# Antibody substitutions at a helical surface of a pyridoxamine 5'-phosphate oxidase N-terminal domain-containing protein

The surface covered by this antibody Fv was largely helical, with a hydrophobic patch bordered by arginines, lysines and tyrosines. It belonged to a pyridoxamine 5'-phosphate oxidase N-terminal domain-containing protein.

Target sequence: MDAWTALGEGKYLLVTTFKRDGTPVATPVWVAVDGTDLVFWTVRDSWKVKRLRRDPRVEVGPSDLRGNPLGPSTAARARLLDDPTSERVRRLIQRKYGILGRLTIGGSRLRRGTKGTIGVAISQDPPPA

Starting Fv: VH: QVQLVQSGAEVKKPGASVKVSCKASGYTSTQGGNHWVRQAPGQGLEWMGWIIPAYGLTNYAQKVQGRVTMTADTSTSTAYMDLRSLRSDDTAVYYCAREIFSSAMSVWGQGTTVTVSS VL: DIVMTQTPLSLSVTPGQPASISCKSSQSLLDINGDTSLYWYLQKPGQPPQLLIYEVSNRASGVPDRFSGSGSGTDFTLKISRVEAEDVGIYYCMQPLSFVLTFGQGTKVEIK

Computed backbone of the complex, before any changes:
Amino acid sequence: MDAWTALGEGKYLLVTTFKRDGTPVATPVWVAVDGTDLVFWTVRDSWKVKRLRRDPRVEVGPSDLRGNPLGPSTAARARLLDDPTSERVRRLIQRKYGILGRLTIGGSRLRRGTKGTIGVAISQDPPPA
Amino acid sequence: QVQLVQSGAEVKKPGASVKVSCKASGYTSTQGGNHWVRQAPGQGLEWMGWIIPAYGLTNYAQKVQGRVTMTADTSTSTAYMDLRSLRSDDTAVYYCAREIFSSAMSVWGQGTTVTVSS
Amino acid sequence: DIVMTQTPLSLSVTPGQPASISCKSSQSLLDINGDTSLYWYLQKPGQPPQLLIYEVSNRASGVPDRFSGSGSGTDFTLKISRVEAEDVGIYYCMQPLSFVLTFGQGTKVEIK
Repeated sequence: MDAWTALGEGKYLLVTTFKRDGTPVATPVWVAVDGTDLVFWTVRDSWKVKRLRRDPRVEVGPSDLRGNPLGPSTAARARLLDDPTSERVRRLIQRKYGILGRLTIGGSRLRRGTKGTIGVAISQDPPPA
Repeated sequence: QVQLVQSGAEVKKPGASVKVSCKASGYTSTQGGNHWVRQAPGQGLEWMGWIIPAYGLTNYAQKVQGRVTMTADTSTSTAYMDLRSLRSDDTAVYYCAREIFSSAMSVWGQGTTVTVSS
Repeated sequence: DIVMTQTPLSLSVTPGQPASISCKSSQSLLDINGDTSLYWYLQKPGQPPQLLIYEVSNRASGVPDRFSGSGSGTDFTLKISRVEAEDVGIYYCMQPLSFVLTFGQGTKVEIK
């Protein structure tokens, strides 16, 4: 299993987004592998989503649940997904996290509805030369 | 591969307690639940409860509520089921089972026979 | 608790012939997200249960394609297109929707 896929198989992914002034903001997220992409599911009206609408650059690395890095980060690019693709990502995440995933996603759906969340795909940058 | 190895068979008197252990070996990256399921002789499967080890979050079947405690030690990858105030109808094989993906009990232990007799 | 009812409770099948097992739930297994939480397990003689089908129709790793699951709402079916000697055992449906998991009573499949 390559290093990129291993990031998606971990318990949490540390996703770093950037403010307008370049300040990094790291957030631990639940993650899954979707083909060659890493995917996560998050609140649509969150600051990380606002940052990604402006700036798709991210850094990703392994994380614990508190956001402490467990290894090196690598540069990548994120994109916000449409509603059907976001539902596929939700299912991938829910399957990965079992009963806990169903509790957490179900609770979010009761609170926010289906359109209160969004999927995000992360593509690996080409390797450096 | 994930494997689950359970503690050995137990013979108990009514009113006693039993604690069954379930040690996971092999790598799993998921935060899936650990389930306990029992099977009385000649009977079907009966779910007893689940624990999510990382959080200690539990949910128990109504039939055993108040008599069961499920715990986990994440440092040893071991889950425990403690059943108290044993009765003869608690005689069963007790299985632990782990979620690997979905809400499925994907990997099962070998079972622990608990016999409750006077 | 969601009650899961299997029929038949016992099946005796000539090798190579099809088998079909019904599982009915006391309420819909469709969740708030539109997913259906229905699972099938096989317990071979002297063994722990093993997962066959997850989320209605998806075969678990290593499960032969002669096994198929279908259904929706409250009505579900497991089919074995051609029963083989290794398929002997007790089949259970299971639901985890309510976070209180329940099994059907089991269907014993034997070879004639």

All structures and effects on binding were computed predictions, not measurements. Residues are numbered sequentially along each chain.

In the starting model, heavy-chain W50, I52 and Y55 and light-chain F99 covered the patch formed by target I99, L100 and L103. CDR-H1 lay beside target K11, Y12 and Y97, both CDR3 loops hydrogen-bonded to target R102, and light-chain carboxylates met target R90, R91 and R95. Each step was built on the best design so far, called the parent, and compared with it.

## 1. Heavy-chain S103Y and light-chain E55Q

Heavy-chain S103Y with light-chain E55Q had a strongly negative predicted effect. The CDR-H3 serine had hydrogen-bonded to target R102, and the CDR-L2 glutamate had formed a salt bridge with target R95. The variant could not be placed reliably, so crowding by tyrosine and loss of the charge pair remained only possible causes. The parent was kept.

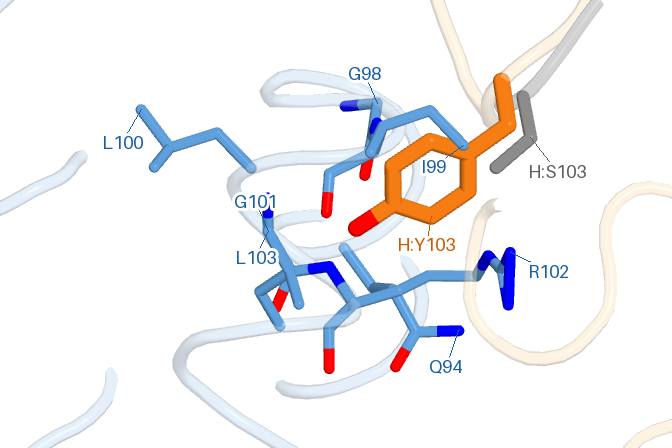
Heavy-chain S103Y is overlaid on the parent's pose near target I99 and R102, with the old side chain gray, the new one orange and target residues blue. Throughout, dashed lines are the polar contacts of just the one model drawn; the text follows the consensus of the predictions, so the two can differ.

## 2. Heavy-chain Y55I and S102K

The predicted effect of heavy-chain Y55I and S102K was strongly negative, and both were discarded. In CDR-H2, Y55 had touched target L100 and hydrogen-bonded to target Y12, a bond that an isoleucine side chain cannot make. S102 had shared a backbone hydrogen bond with target R95, where lysine might have met charge repulsion. No dependable model emerged to test either idea.

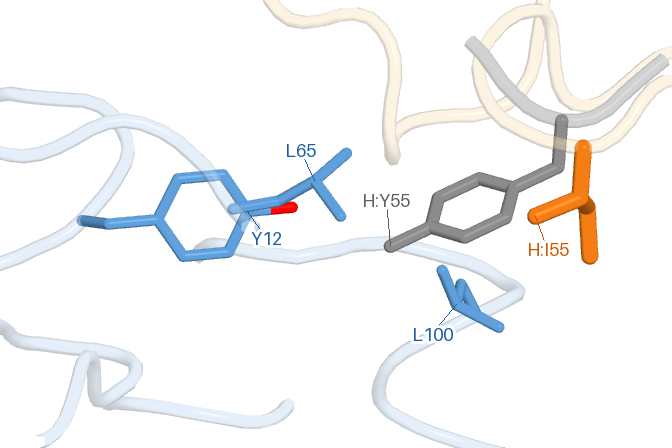
Heavy-chain Y55I is shown with target Y12, L65 and L100.

## 3. Light-chain P96L and F99Q

Two CDR-L3 substitutions, light-chain P96L and F99Q, gave a large negative predicted effect and were dropped. The backbone of P96 had hydrogen-bonded to target R102, while F99 had rested against target I99, R102 and L103. Polar glutamine probably suited that patch poorly, but the variant's placement was uncertain and neither change was isolated.

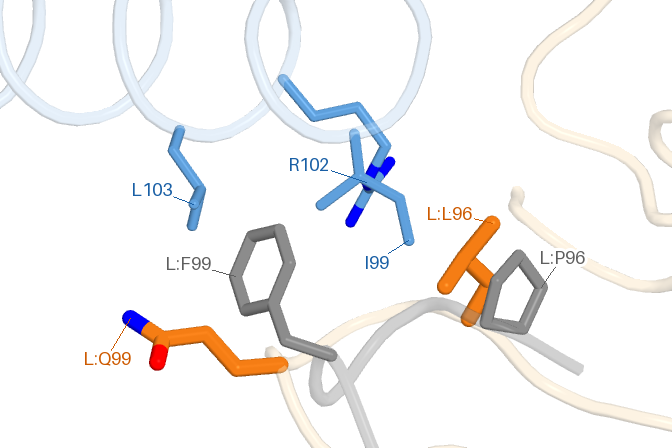
Light-chain P96L and F99Q appear with target I99, R102 and L103.

## 4. Light-chain I32S

On its own, light-chain I32S had a strongly negative predicted effect, leaving the parent in place. This CDR-L1 isoleucine had lain against target R109 and L110. Although the variant yielded no trustworthy pose, serine was presumably too small and polar to cover the leucine and the arginine's aliphatic stem.

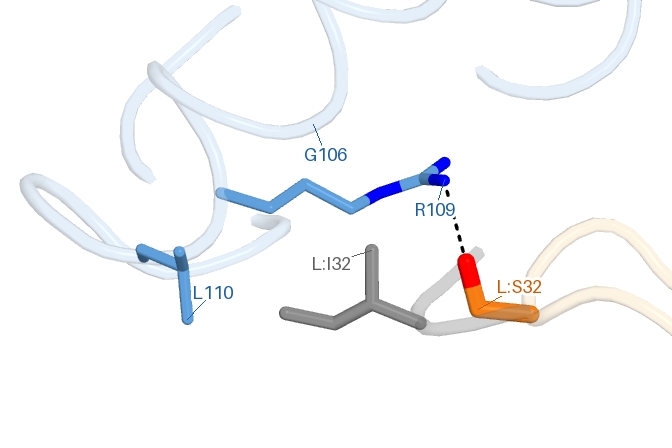
Light-chain I32S is drawn beside target G106, R109 and L110.

## 5. Heavy-chain G32L

For heavy-chain G32L, the predicted effect was strongly positive. The CDR-H1 glycine had made no lasting target contact, whereas leucine settled against target Y97, probably filling unused space beside the ring. Heavy-chain Q31 lost its own contact with that tyrosine, and light-chain D31 gained a hydrogen bond to target Q94. This variant became the parent.

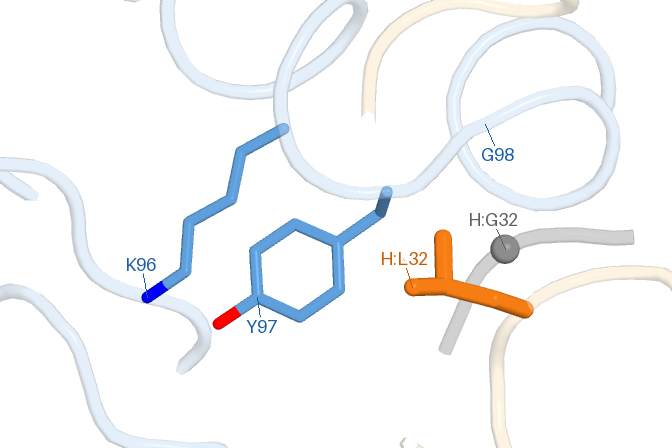
Heavy-chain G32L is shown with target K96, Y97 and G98.

## 6. Heavy-chain Y55F and light-chain F99Q

Combining heavy-chain Y55F with light-chain F99Q produced a negative predicted effect. Phenylalanine still touched target L100 and added L65, but lacked the hydroxyl for bonding to target Y12. Glutamine kept contact with target L103 while losing I99 and R102. Either loss could have mattered, and neither substitution was retained.

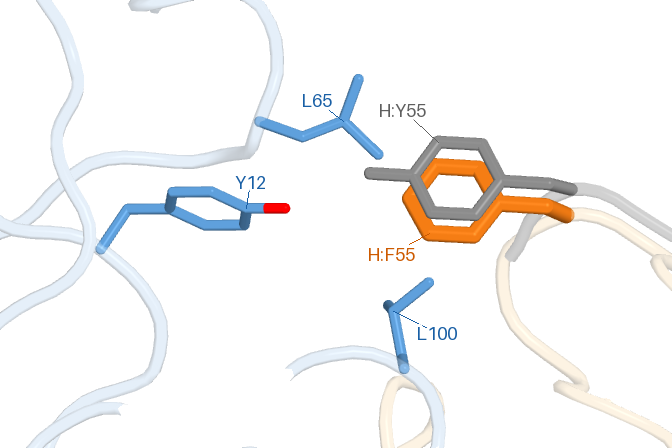
Heavy-chain Y55F appears beside target Y12, L65 and L100.

## 7. Heavy-chain I52L and S103R

Heavy-chain I52L and S103R were strongly negative in predicted effect. The CDR-H2 leucine reached target I99 as well as L100, but arginine found no steady partner. The hydrogen bond to target R102 disappeared, as did the backbone bond between heavy-chain S102 and target R95. A long cationic side chain near target arginines may have displaced CDR-H3. The parent stood.

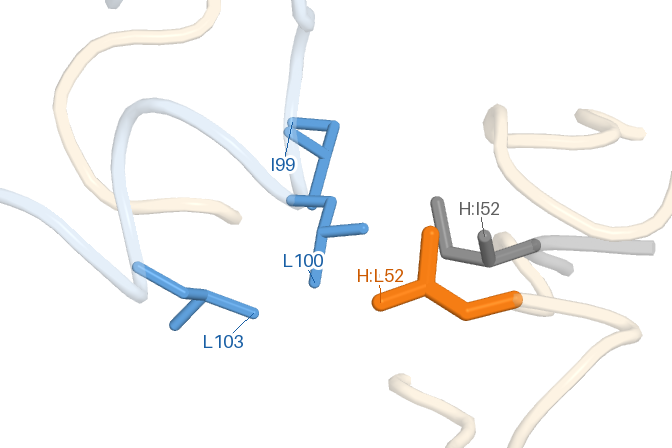
Heavy-chain I52L is drawn with target I99, L100 and L103.

## 8. Heavy-chain S102T and S103L

A large negative predicted effect followed heavy-chain S102T and S103L, so both serines stayed. They had hydrogen-bonded to the backbone of target R95 and to target R102, respectively. Branched side chains may have crowded this close approach, although the complex could not be modelled with confidence.

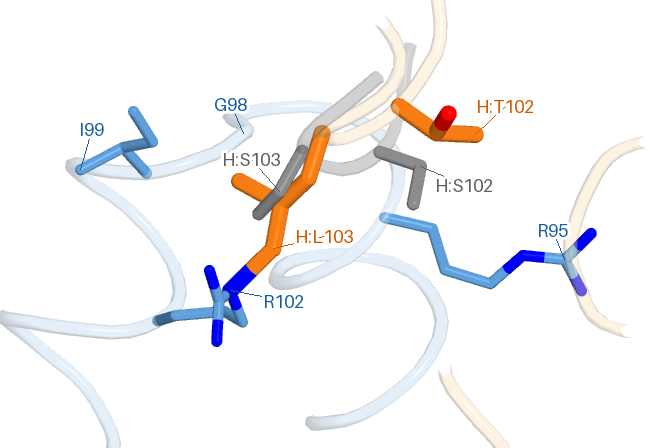
Heavy-chain S102T and S103L are shown near target R95, G98, I99 and R102.

## 9. Heavy-chain Y27E and S103F

With heavy-chain Y27E and S103F, the predicted effect was strongly negative. Glutamate gave up the CDR-H1 tyrosine's contact with target K11. Phenylalanine lay against target I99 and R102, and heavy-chain S102 took over hydrogen bonding to R102. However, heavy-chain E99 lost its bond to the backbone of target I99, and heavy-chain L32 left target Y97. The new ring may have fitted only at its neighbours' expense, and the pair was discarded.

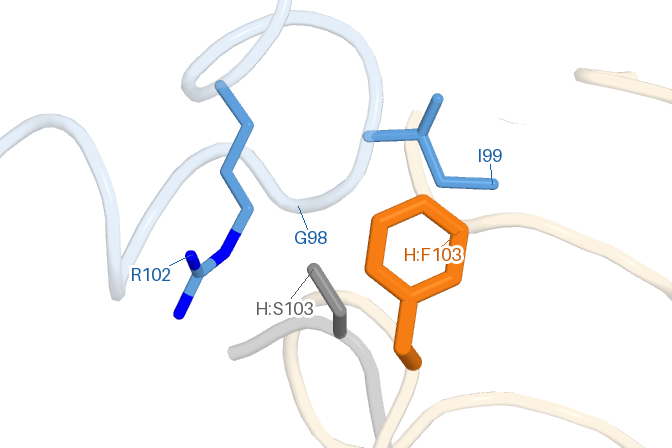
Heavy-chain S103F appears with target G98, I99 and R102.

## 10. Heavy-chain Y27F and light-chain G34W

Heavy-chain Y27F plus light-chain G34W had a negative predicted effect. The tyrosine had contacted target K11 and the CDR-L1 glycine had grazed target R91, but neither replacement engaged the target consistently. Nearby, light-chain D31 lost its bond to target Q94 while other contacts formed, suggesting that CDR-L1 had rearranged. The parent was unchanged.

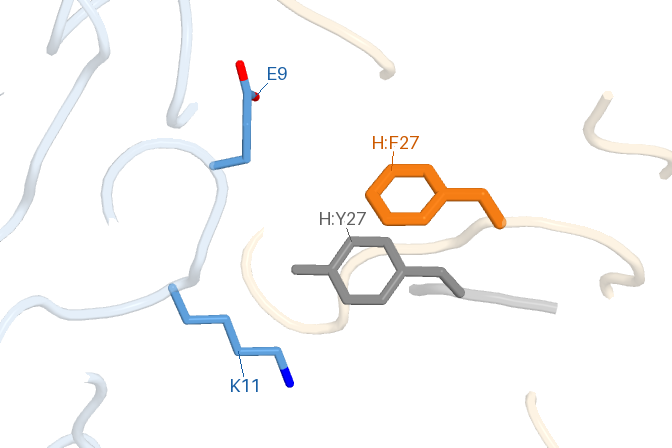
Heavy-chain Y27F is drawn near target E9 and K11.

## 11. Heavy-chain S29Y and S103L

The predicted effect of heavy-chain S29Y with S103L was strongly negative, and neither was kept. S29 in CDR-H1 had only brushed target K11, while leucine removed the hydroxyl available to target R102. Without a reliable pose, the tyrosine's role stayed unclear.

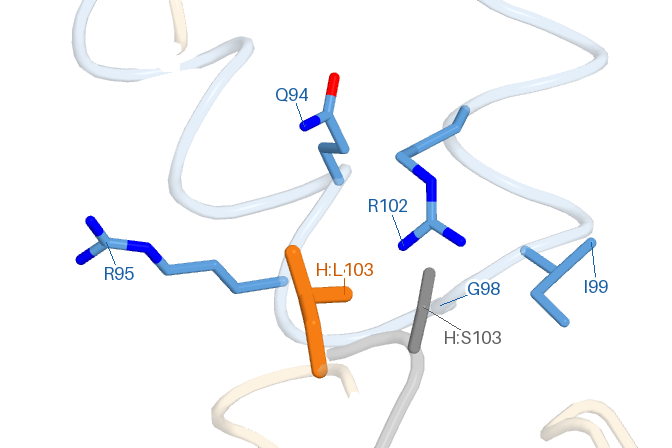
Heavy-chain S103L is shown among target Q94, R95, I99 and R102.

## 12. Heavy-chain Y55E and S103V

Pairing heavy-chain Y55E with S103V gave a strongly negative predicted effect. The substitutions removed the ring beside target L100 and the hydroxyls serving target Y12 and R102. These losses offered a plausible explanation, though no convincing complex was obtained. The parent was retained.

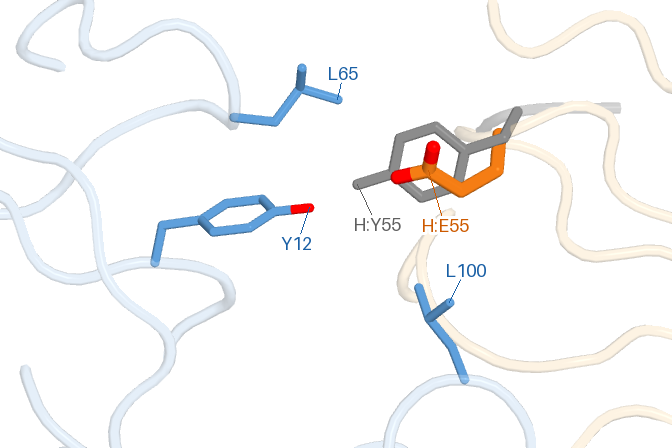
Heavy-chain Y55E appears with target Y12, L65 and L100.

## 13. Light-chain P96W

Light-chain P96W alone had a large negative predicted effect and was not carried forward. Tryptophan preserved the backbone bond to target R102 and added packing against target I99 and R102. Yet heavy-chain S102 and S103 lost their hydrogen bonds to target R95 and R102, suggesting that the bulky indole had pushed CDR-H3 aside.

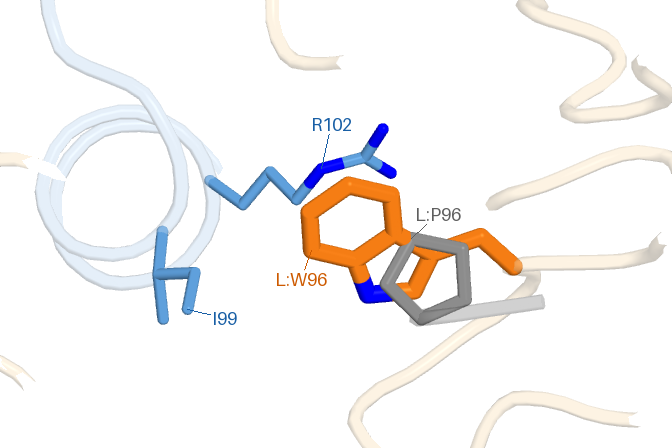
Light-chain P96W is drawn with target I99 and R102.

## 14. Heavy-chain G33A and light-chain P96N

Together, heavy-chain G33A and light-chain P96N had a positive predicted effect. The CDR-H1 alanine lightly touched target I99, where glycine had made no steady contact, and asparagine kept the backbone bond to target R102. Heavy-chain S103 switched its hydrogen bond from target R102 to the backbone of target I99. These modest shifts did not clearly explain the gain or assign it to either substitution. Both entered the parent.

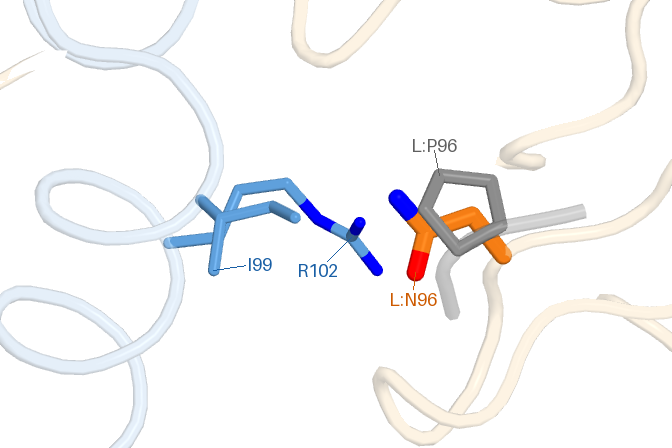
Light-chain P96N is shown beside target I99 and R102.

## 15. Heavy-chain Q31L and light-chain N33F

For heavy-chain Q31L with light-chain N33F, the predicted effect was roughly neutral. In CDR-H1, leucine lost glutamine's hydrogen bond to target Y12 but extended its packing from target Y12 and L100 to K11 and Y97. In CDR-L1, phenylalanine exchanged a contact with target R90 and a hydrogen bond to R109 for contacts with target Q94, I105, G106 and R109. Added packing may have balanced the lost bonds, and the parent stayed.

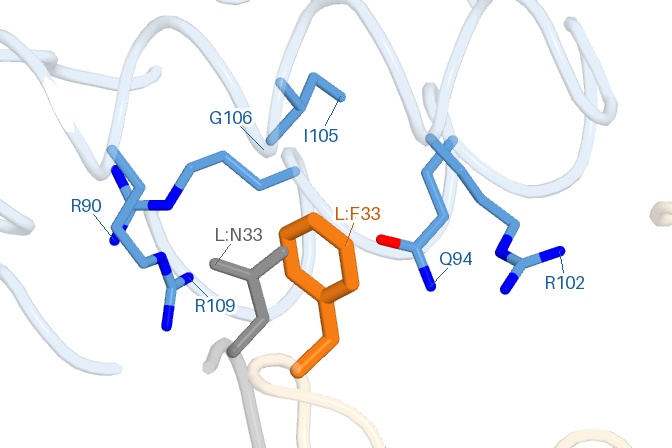
Light-chain N33F appears among target R90, Q94, I105, G106 and R109.

## 16. Heavy-chain Q31L and light-chain S37Y

Heavy-chain Q31L with light-chain S37Y gave a positive predicted effect. Leucine again traded the hydrogen bond for packing against target K11, Y12, Y97 and L100. The CDR-L1 tyrosine kept serine's hydrogen bond to target R102 and also lay against that arginine. Comparison with step 15 suggested that S37Y was the more useful partner for Q31L, although neither was tested alone. Both were kept.

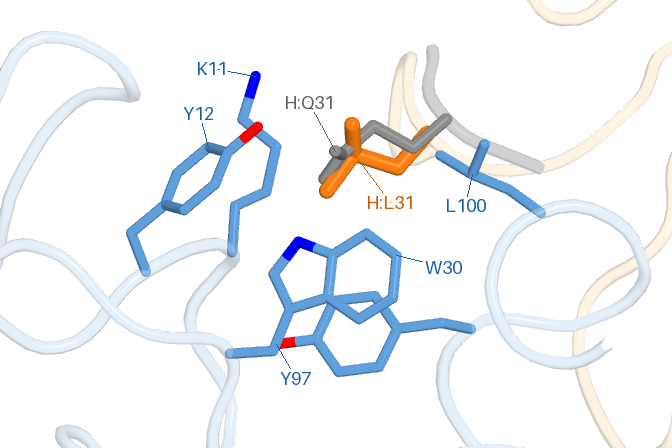
Heavy-chain Q31L is drawn with target K11, Y12, W30, Y97 and L100.

## What the predictions favored

The step 16 variant was the best of the series and ranked far above the start, with a confidently modelled interface. It carried heavy-chain Q31L, G32L and G33A and light-chain S37Y and P96N.

Final Fv: VH: QVQLVQSGAEVKKPGASVKVSCKASGYTSTLLANHWVRQAPGQGLEWMGWIIPAYGLTNYAQKVQGRVTMTADTSTSTAYMDLRSLRSDDTAVYYCAREIFSSAMSVWGQGTTVTVSS VL: DIVMTQTPLSLSVTPGQPASISCKSSQSLLDINGDTYLYWYLQKPGQPPQLLIYEVSNRASGVPDRFSGSGSGTDFTLKISRVEAEDVGIYYCMQNLSFVLTFGQGTKVEIK

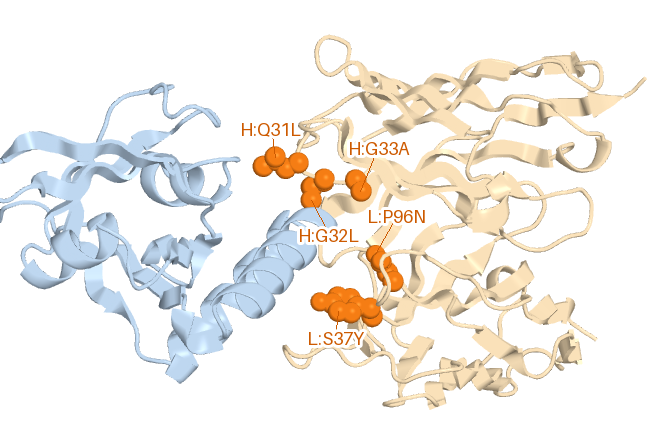
The whole final complex is shown with the target pale blue, the binder pale orange and side chains that differ from the start as orange spheres.

The predictions favored aliphatic side chains at heavy-chain position 32, against target Y97, and light-chain position 32, near target R109, each supported by a single substitution. The best design covered target I99, L100 and L103 with heavy-chain L31, W50, I52 and Y55 and light-chain F99, with the Y55 hydroxyl bonding to target Y12.

Around that patch, they favored polar partners. Target R102 hydrogen-bonded to heavy-chain S103, light-chain Y37 and the backbone of light-chain N96 and L97. Acidic light-chain D35 paired with target R91 and R95, while heavy-chain E99 and S102 bonded to the target backbone.

The predictions disfavored bulky hydrophobic residues at light-chain position 96. Every variant replacing heavy-chain Y55, S102 or S103 or light-chain F99 also ranked lower, although each carried a second substitution. Overall, the predictions favored added packing that left the small CDR-H3 serines and that loop's bonds to the target backbone in place.